A minibinder against a Mytilus NTR domain-containing protein

The starting design is a 64-residue minibinder that lays four strands and a helix against an NTR domain-containing protein from Mytilus.

Target: MIQDIITSCVFLLCLCSMSQQCGCPAHFTQQIFCNSQLVVKARIESSTSDHTYTYYEISVIKFYDGEDEYNRLSNKSTLWTPKDSAACGPVVFKTGSKYILTVSVYDGIMSHNLCGLQIKFSHASKALLGGLSGEYKKNCHCKIPYKFKLTNSKQSQNQCGKPPIKCSRETVCATDAIGQCSWQSC

Starting design: ESNELKDVREYRFKAKGKQFILIEYKYDNFIEYYLYVLEDDEVLYMFYLTEKQAEKVLEFIKKQ

In silico complex, binder last:
Amino acid sequence: MIQDIITSCVFLLCLCSMSQQCGCPAHFTQQIFCNSQLVVKARIESSTSDHTYTYYEISVIKFYDGEDEYNRLSNKSTLWTPKDSAACGPVVFKTGSKYILTVSVYDGIMSHNLCGLQIKFSHASKALLGGLSGEYKKNCHCKIPYKFKLTNSKQSQNQCGKPPIKCSRETVCATDAIGQCSWQSC
Amino acid sequence: ESNELKDVREYRFKAKGKQFILIEYKYDNFIEYYLYVLEDDEVLYMFYLTEKQAEKVLEFIKKQ
């Protein structure tokens, strides 16, 4: 009885706090990929922080996109991540682990927040790796709606229909045999 | 070795005047949980949940 009441109160508090977290425009892996300047496999080497940022030192192992952007950087190792939730932080990585990351570059600074990809490499599926290795990039011309209704969304030559929320990283919005953008099955 | 999606389960519920969908993605060696928040059948937010957070949501659903 008392533990059931405490559990329900904690859940309600979690739901209330979710409305105060940052909103991300993209919900699906392909969409986040297509909006990113740099997408890499990287190892997290170390971190330091101040009151505003956690600075991760990274080593890039593989480029999925944006190698030319990376090669132009003077600082190729420091990834800035925010601590504040209103700035879409904190981002917590395990030192020594490898991640699939999307990286924003502004004024020569690499940055990352919760609206990007931060997938442990050991968790990657064949479908995700296939997407990262070329299927996403060649289909970035196919639009994925940012807001959608579960009952119906228009499909067109340049836009997929209702996103399959059941398989967000296990499918691709791609041009089909008749030239329309559609979701492949998962 | 691959880490493939084996099963997907969907739990729909209402609370505090909003609709929610908890989705469980079961992979070979881990599970991911996403919580979608909807208004009038439109997805407004999506949250990644830890396993402990998802367990609390499932307990809430059971007690409805």
């Amino acid at each position: 009885m008392i533990q059931d009441i405490i559990t329900s109160c904690v859940f309600l508090l979690c739901l209330c706090s979710m409305s105060q977290q940052c909103g991300c425009p993209a919900h699906f892996t392909q969409q986040i990929f297509c909006n990113s300047q740099l997408v890499v496999k990287a190892r997290i080497e170390s971190s330091t922080s101040d009151h505003t940022y956690t600075y991760y030192e990274i080593s890039v192992i593989k480029f999925y996109d944006g190698e030319d952007e990376y090669n132009r950087l003077s600082n190729k190792s420091t990834l800035w991540t925010p601590k504040d939730s209103a700035a879409c932080g904190p981002v917590v990585f395990k030192t020594g682990s490898k991640y699939i990351l999307t990286v924003s570059v502004y004024d020569g600074i690499m940055s990352h927040n919760l609206c990007g990809l931060q997938i442990k490499f050991s968790h990657a599926s064949k479908a995700l790796l296939g997407g990262l290795s070329g299927e996403y990039k060649k289909n970035c011309h196919c639009k994925i709606p940012y807001k959608f209704k579960l009952t119906n969304s228009k499909q067109s030559q340049n836009q997929c229909g209702k996103p399959p929320i059941k398989c967000s990283r296990e499918t691709v919005c791609a041009t089909d045999a008749i030239g329309q953008c559609s979701w492949q099955s998962c | 070795e691959s880490n493939e999606l084996k099963d997907v389960r969907e739990y729909r519920f209402k609370a505090k005047g909003k609709q929610f969908i908890l989705i469980e993605y079961k992979y070979d060696n881990f599970i991911e949980y996403y919580l979608y928040v909807l208004e009038d059948d439109e997805v407004l937010y999506m949250f990644y949940l830890t396993e402990k957070q998802a367990e609390k949501v499932l307990e809430f659903i059971k007690k409805q």

Its sheet covers target Ile165 to Glu170, strand 4 and the preceding loop pair with the backbone of target Phe148 and Leu150, and its helix rests on target Phe11. Its N-terminal loop reaches target Ser122 to Lys126. All structures and binding effects here are inferred by computation, not observed.

Each design is made from, and compared with, the best so far, called the incumbent. Residues are the binder's unless marked as the target's.

1. The Leu5Lys, Leu38Asn, Asp41Met variant is predicted to be a weaker binder than the incumbent. Its pose is uncertain, but it may suffer from placing polar groups where the leucines pack against target Glu170 and Leu150, or from losing Asp41's side-chain hydrogen bonds to target Leu150 and Thr151.

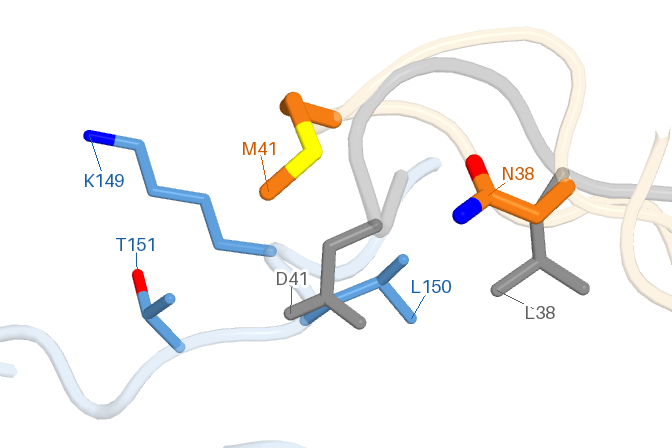
Asp41Met and Leu38Asn, with old side chains gray and new ones orange, beside target Lys149, Leu150 and Thr151 in blue. The close-ups each come from a single predicted structure, whose polar contacts are dashed; the description keeps to bonds found in a majority of the models.

2. With Phe30Ser, Glu42Asp, Phe47Gly and Lys56Arg, predicted binding weakens. The phenylalanines ordinarily lie against target His123 and Met18, and Lys56 against target Val10, while Glu42 is peripheral. Removing the rings plausibly sacrifices packing, although no reliable placement emerges.

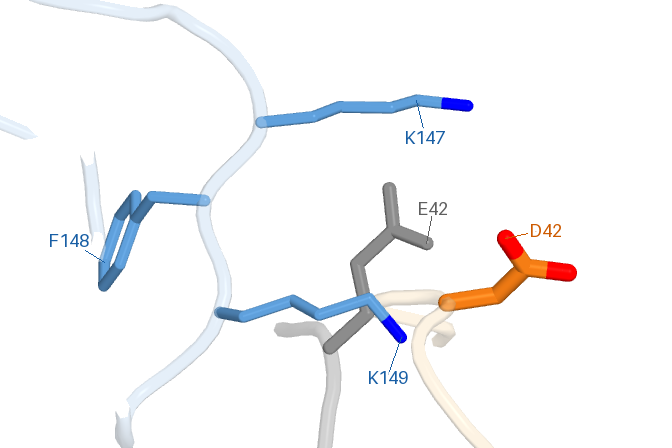
Glu42Asp, overlaid on the incumbent's pose, near target Lys147, Phe148 and Lys149.

3. The binder bearing Asn3Glu and Ile23Arg is expected to engage the target less tightly than the incumbent does. The original Asn3 hydrogen-bonds to the backbone of target Ser122, and Ile23 meets target Ile165. The new contacts are unresolved, but a charge probably suits that hydrocarbon neighbour poorly.

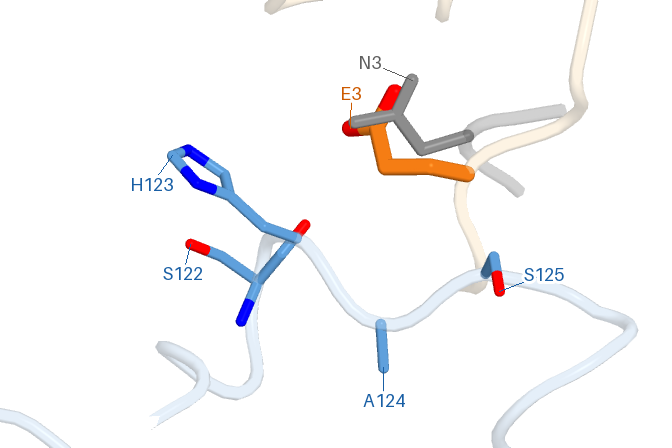
Asn3Glu beside target Ser122 to Ser125.

4. Should Ile23Leu, Phe30Tyr, Phe47Met and Lys63Ser be made, modelled recognition will continue essentially unaltered, so the incumbent stays. Leu23 and Tyr30 preserve packing with target Ile165 and His123. Position 47 releases target Met18, and position 63 loses its salt bridge to target Asp4, suggesting that neither contact is essential.

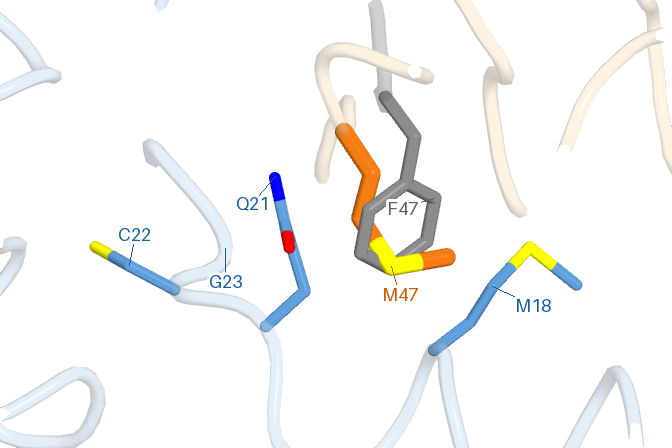
Phe47Met beside target Met18 and Gln21 to Gly23.

5. The Ile21Val, Glu59Asp variant is computed to be a weaker binder than the incumbent. Each change removes a methylene from a marginal contact: Ile21 grazes target Leu150 and Ile165, and Glu59 target Thr7. With no dependable new pose, the contacts leave the loss unexplained.

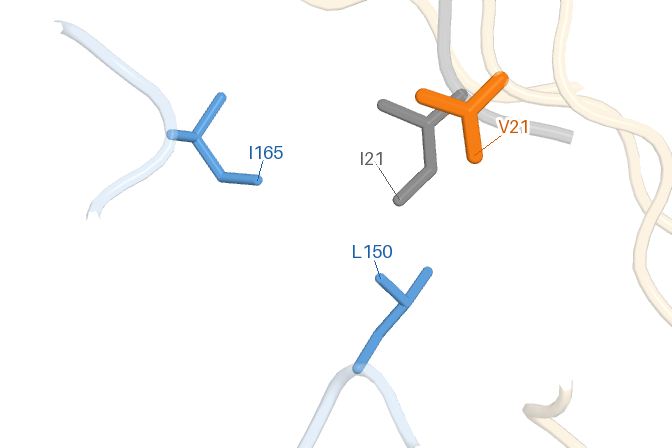
Ile21Val near target Leu150 and Ile165.

6. With Val8Asp, Ile23Ser, Asp41Ile and Phe47Met, predicted binding weakens sharply. The variant cannot be placed reliably. Polar groups replace those packing against target Lys166 and Ile165, while isoleucine cannot reproduce Asp41's side-chain hydrogen bonds to target Thr151. Either mismatch could contribute.

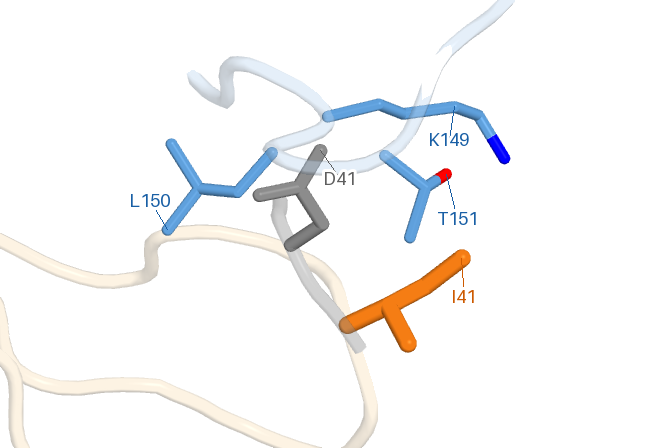
Asp41Ile beside target Lys149 to Thr151.

7. The binder bearing Ser2Gly and Asn3Ser is predicted to engage the target more tightly than the incumbent does, and replaces it. Gly2 gives up packing against target Lys126, but position 3 exchanges its hydrogen bond to target Ser122 for backbone pairing with target Ala124 and Lys126. Glu4 now forms a salt bridge with that lysine. Smaller residues may let the loop settle closer.

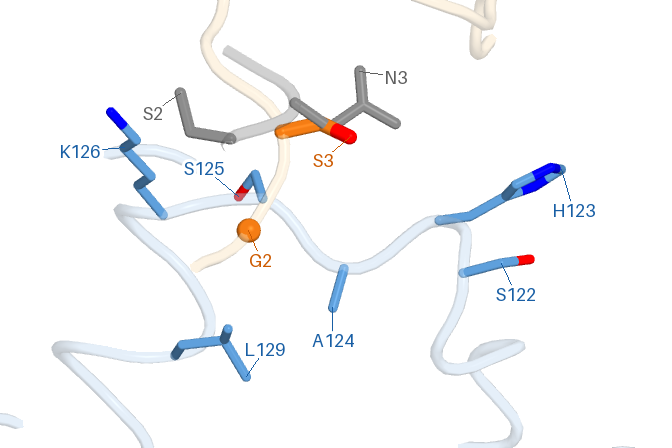
Asn3Ser and Ser2Gly beside target Ser122 to Lys126 and Leu129.

8. Should Leu5Phe, Tyr27Ala, Glu32Asp and Phe60Leu be made, recognition is expected to remain much the same, and none is kept. Ala27 loses the hydrogen bond to target Glu170, and Asp32 trades a salt bridge with target Arg169 for a hydrogen bond to target His123. Phe5 adds contact with target Ser125, and Leu60 moves to target Ser8 and Leu12. Gains and losses apparently cancel.

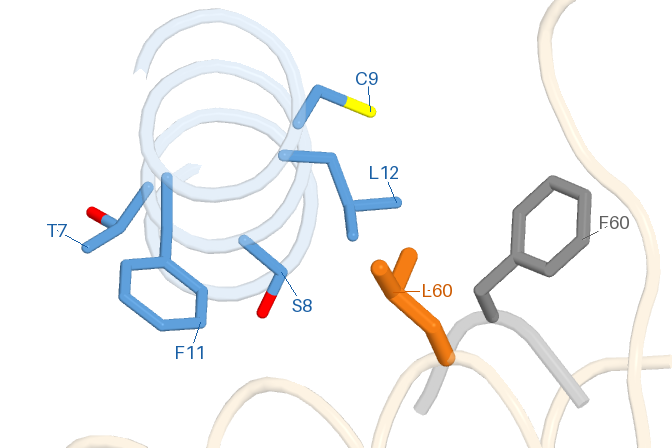
Phe60Leu near target Thr7, Ser8, Phe11 and Leu12.

9. The Leu38Val, Leu44Ile, Phe47Met variant is modelled as a stronger binder and becomes the incumbent. Val38 keeps its hold on target Leu150, and Ile21 and Val43 now join it, while Ile44 and Met47 make little contact. The shorter, strand-favoring valine may let its neighbours close around that leucine, though its contribution is not isolated.

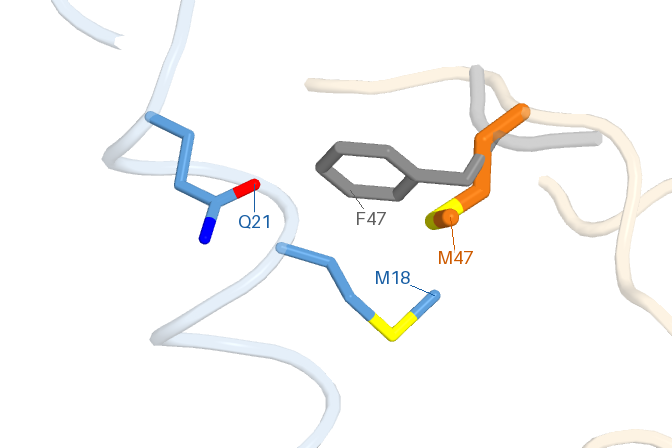
Phe47Met near target Met18 and Gln21.

10. With Glu10Trp, Ile23Arg and Met47Thr, computed binding weakens greatly. In the incumbent, Glu10 and Ile23 both lie against target Lys166, and Ile23 also touches target Ile165. A bulky indole and a positive charge could crowd and repel this segment, but no trustworthy pose confirms it.

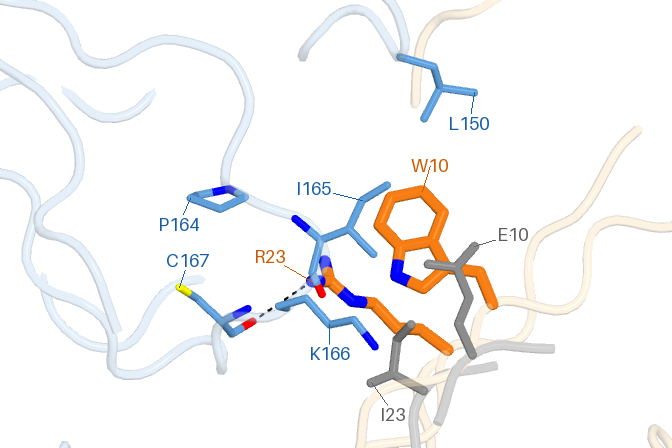
Ile23Arg and Glu10Trp near target Leu150 and Pro164 to Cys167.

11. The binder bearing Phe20Met, Ile23Glu and Val43Phe is predicted to engage the target far less tightly than the incumbent does. Glu23 leaves target Ile165 and Lys166. Phe43 turns to target His27, abandoning backbone pairing with target Phe148 and packing with target Leu150. Position 20 has no stable contact in either design, so charge at 23 and bulk at 43 are the likelier causes.

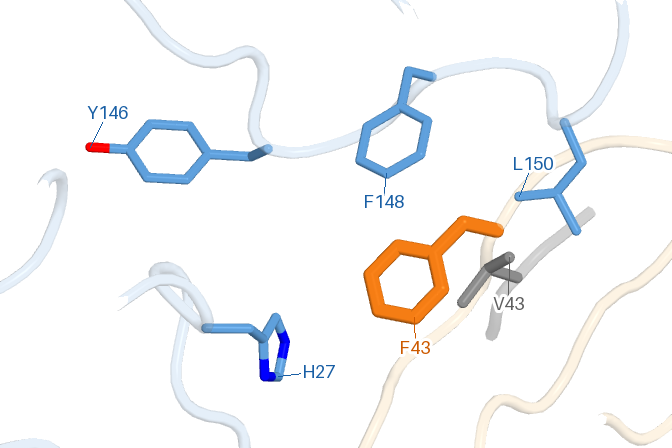
Val43Phe among target His27, Tyr146, Phe148 and Leu150.

12. Should Gly2Asn, Phe30Tyr and Tyr45Lys be made, modelled recognition will deteriorate. Lys45 replaces packing against target Ser19 with a hydrogen bond to its backbone, Asn2 meets target Ala124, and Tyr30 stays on target His123. The binder shifts, however, and target Lys126 loses its pairing with Ser3 and salt bridge with Glu4, which may outweigh the gains.

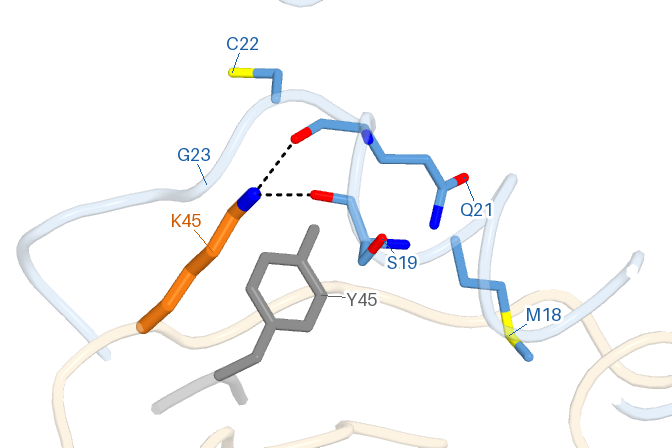
Tyr45Lys beside target Met18, Ser19 and Gln21 to Gly23.

13. The Gln19Glu, Tyr36Gly, Tyr45Lys, Lys63Ser variant is expected to be a weaker binder than the incumbent. Gly36 forfeits packing with target Ile165 and a hydrogen bond to target Ser168, and Lys45 reaches target Gly23 in a displaced pose. Positions 19 and 63 are scarcely engaged. Glycine may both leave a gap and loosen strand 3.

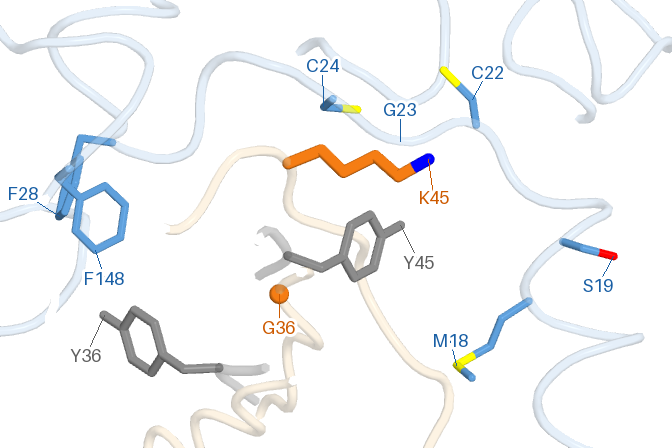
Tyr45Lys and Tyr36Gly with target Ser19, Gly23, Phe28 and Phe148.

14. With Leu5Phe, Tyr34Phe, Tyr45Lys and Tyr48Pro, predicted binding improves greatly, giving a new incumbent. The binder reseats itself. Pro48 leaves target Arg169 to pack against target Cys24 and Leu114, its backbone accepting a hydrogen bond from target Gln21. Lys45 bonds to the backbone of target Ser19 and Gln21. Phe34 exchanges a hydrogen bond to target His27 for packing against that residue and target Arg169, while Phe5 moves from target Glu170 to target Cys167 and Ser168. Since Phe5 and Lys45 also occur in designs that bring no improvement, the gain probably depends on Phe34, Pro48 or the combination.

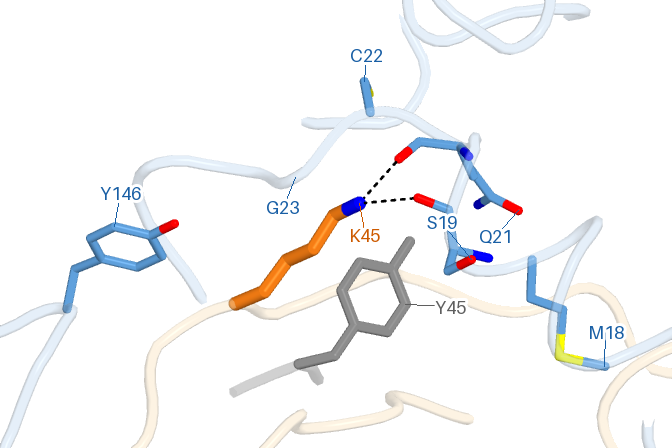
Tyr45Lys among target Ser19, Gln21, Gly23 and Tyr146.

15. The binder bearing Glu10Ala and Glu42Met is computed to engage the target less tightly than the incumbent does. Position 10 makes no lasting contact either way. Met42 packs against target Lys147 and Lys149 but cannot keep Glu42's salt bridge to the latter, a plausible source of the loss.

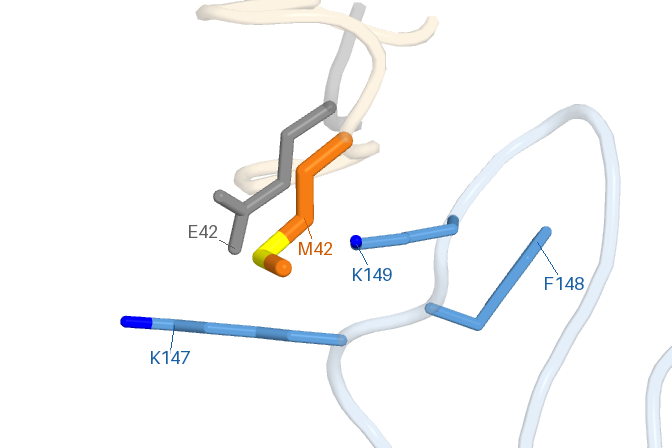
Glu42Met beside target Lys147 to Lys149.

16. Should Val8Ala, Phe30Tyr and Met47Tyr be made, recognition is predicted to deteriorate. Ala8 and Tyr30 retain their partners, target Lys166 and His123. Tyr47 presses against target Cys22 and Gly23, which methionine only brushes, and Lys45 loses its hydrogen bonds to target Ser19 and Gln21. The ring seems to displace the lysine.

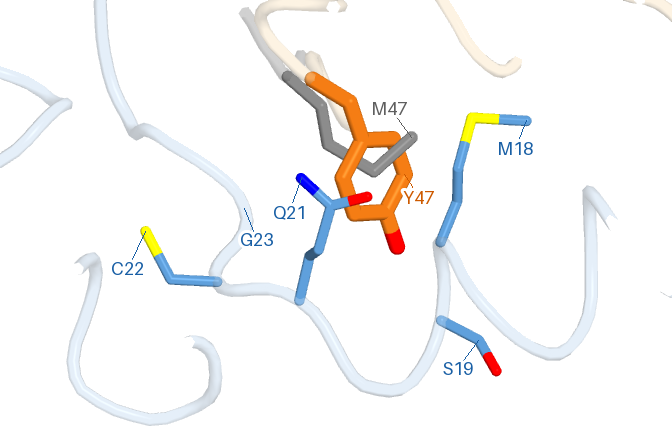
Met47Tyr beside target Met18, Ser19 and Gln21 to Gly23.

17. The Arg12Lys, Glu42Asp, Phe60Ala variant is little different from the incumbent in predicted binding and is not adopted. Lys12 is disengaged, and Ala60 still touches target Phe11. Asp42 contacts target Lys149 without the salt bridge, and Val43 loses its backbone pairing with target Phe148. A new hydrogen bond from Tyr36 to target His27 may help compensate.

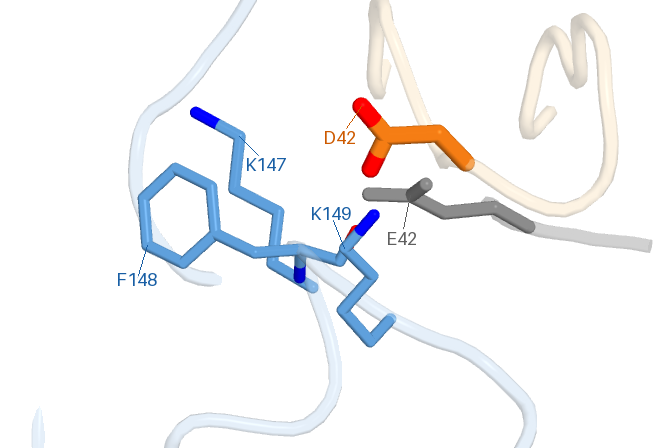
Glu42Asp beside target Lys147 to Lys149.

Design 14 is the best overall, with a confidently modelled interface and far better predicted binding than the start. It carries Ser2Gly, Asn3Ser, Leu5Phe, Tyr34Phe, Leu38Val, Leu44Ile, Tyr45Lys, Phe47Met and Tyr48Pro.

Final design: EGSEFKDVREYRFKAKGKQFILIEYKYDNFIEYFLYVVEDDEVIKMMPLTEKQAEKVLEFIKKQ

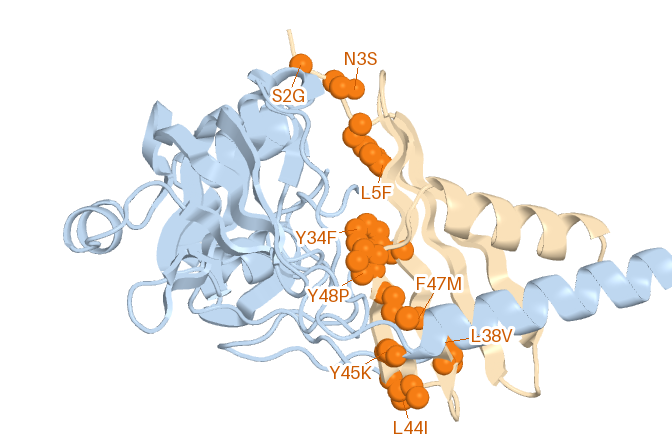
The final complex, with the target pale blue, the binder pale orange and side chains that differ from the start as orange spheres.

Because every design combines changes, preferences at single positions remain inferences. The predictions favor backbone pairing supported by compact hydrophobic side chains: Asp41 and Val43 along target Phe148 to Thr151, with Ile21, Val38 and Val43 around target Leu150. They also favor small residues at 2 and 3 near target His123 to Lys126, aromatic rings at 5, 25, 34 and 36 across target His27 and Cys167 to Arg169, and an acid at 42 beside target Lys149. Lys45 and Pro48, with flexible Met47 between them, suit target Ser19 to Cys24. Helix positions 60 and 63 appear tolerant.

The predictions disfavor charged or polar residues at 23, even though Ile23 makes no firm target contact in the final pose. They likewise argue against hydrophobic replacements for Asp41 or Glu42, glycine at 36, a bulky ring at 43, and tyrosine at 47 once Lys45 is in place.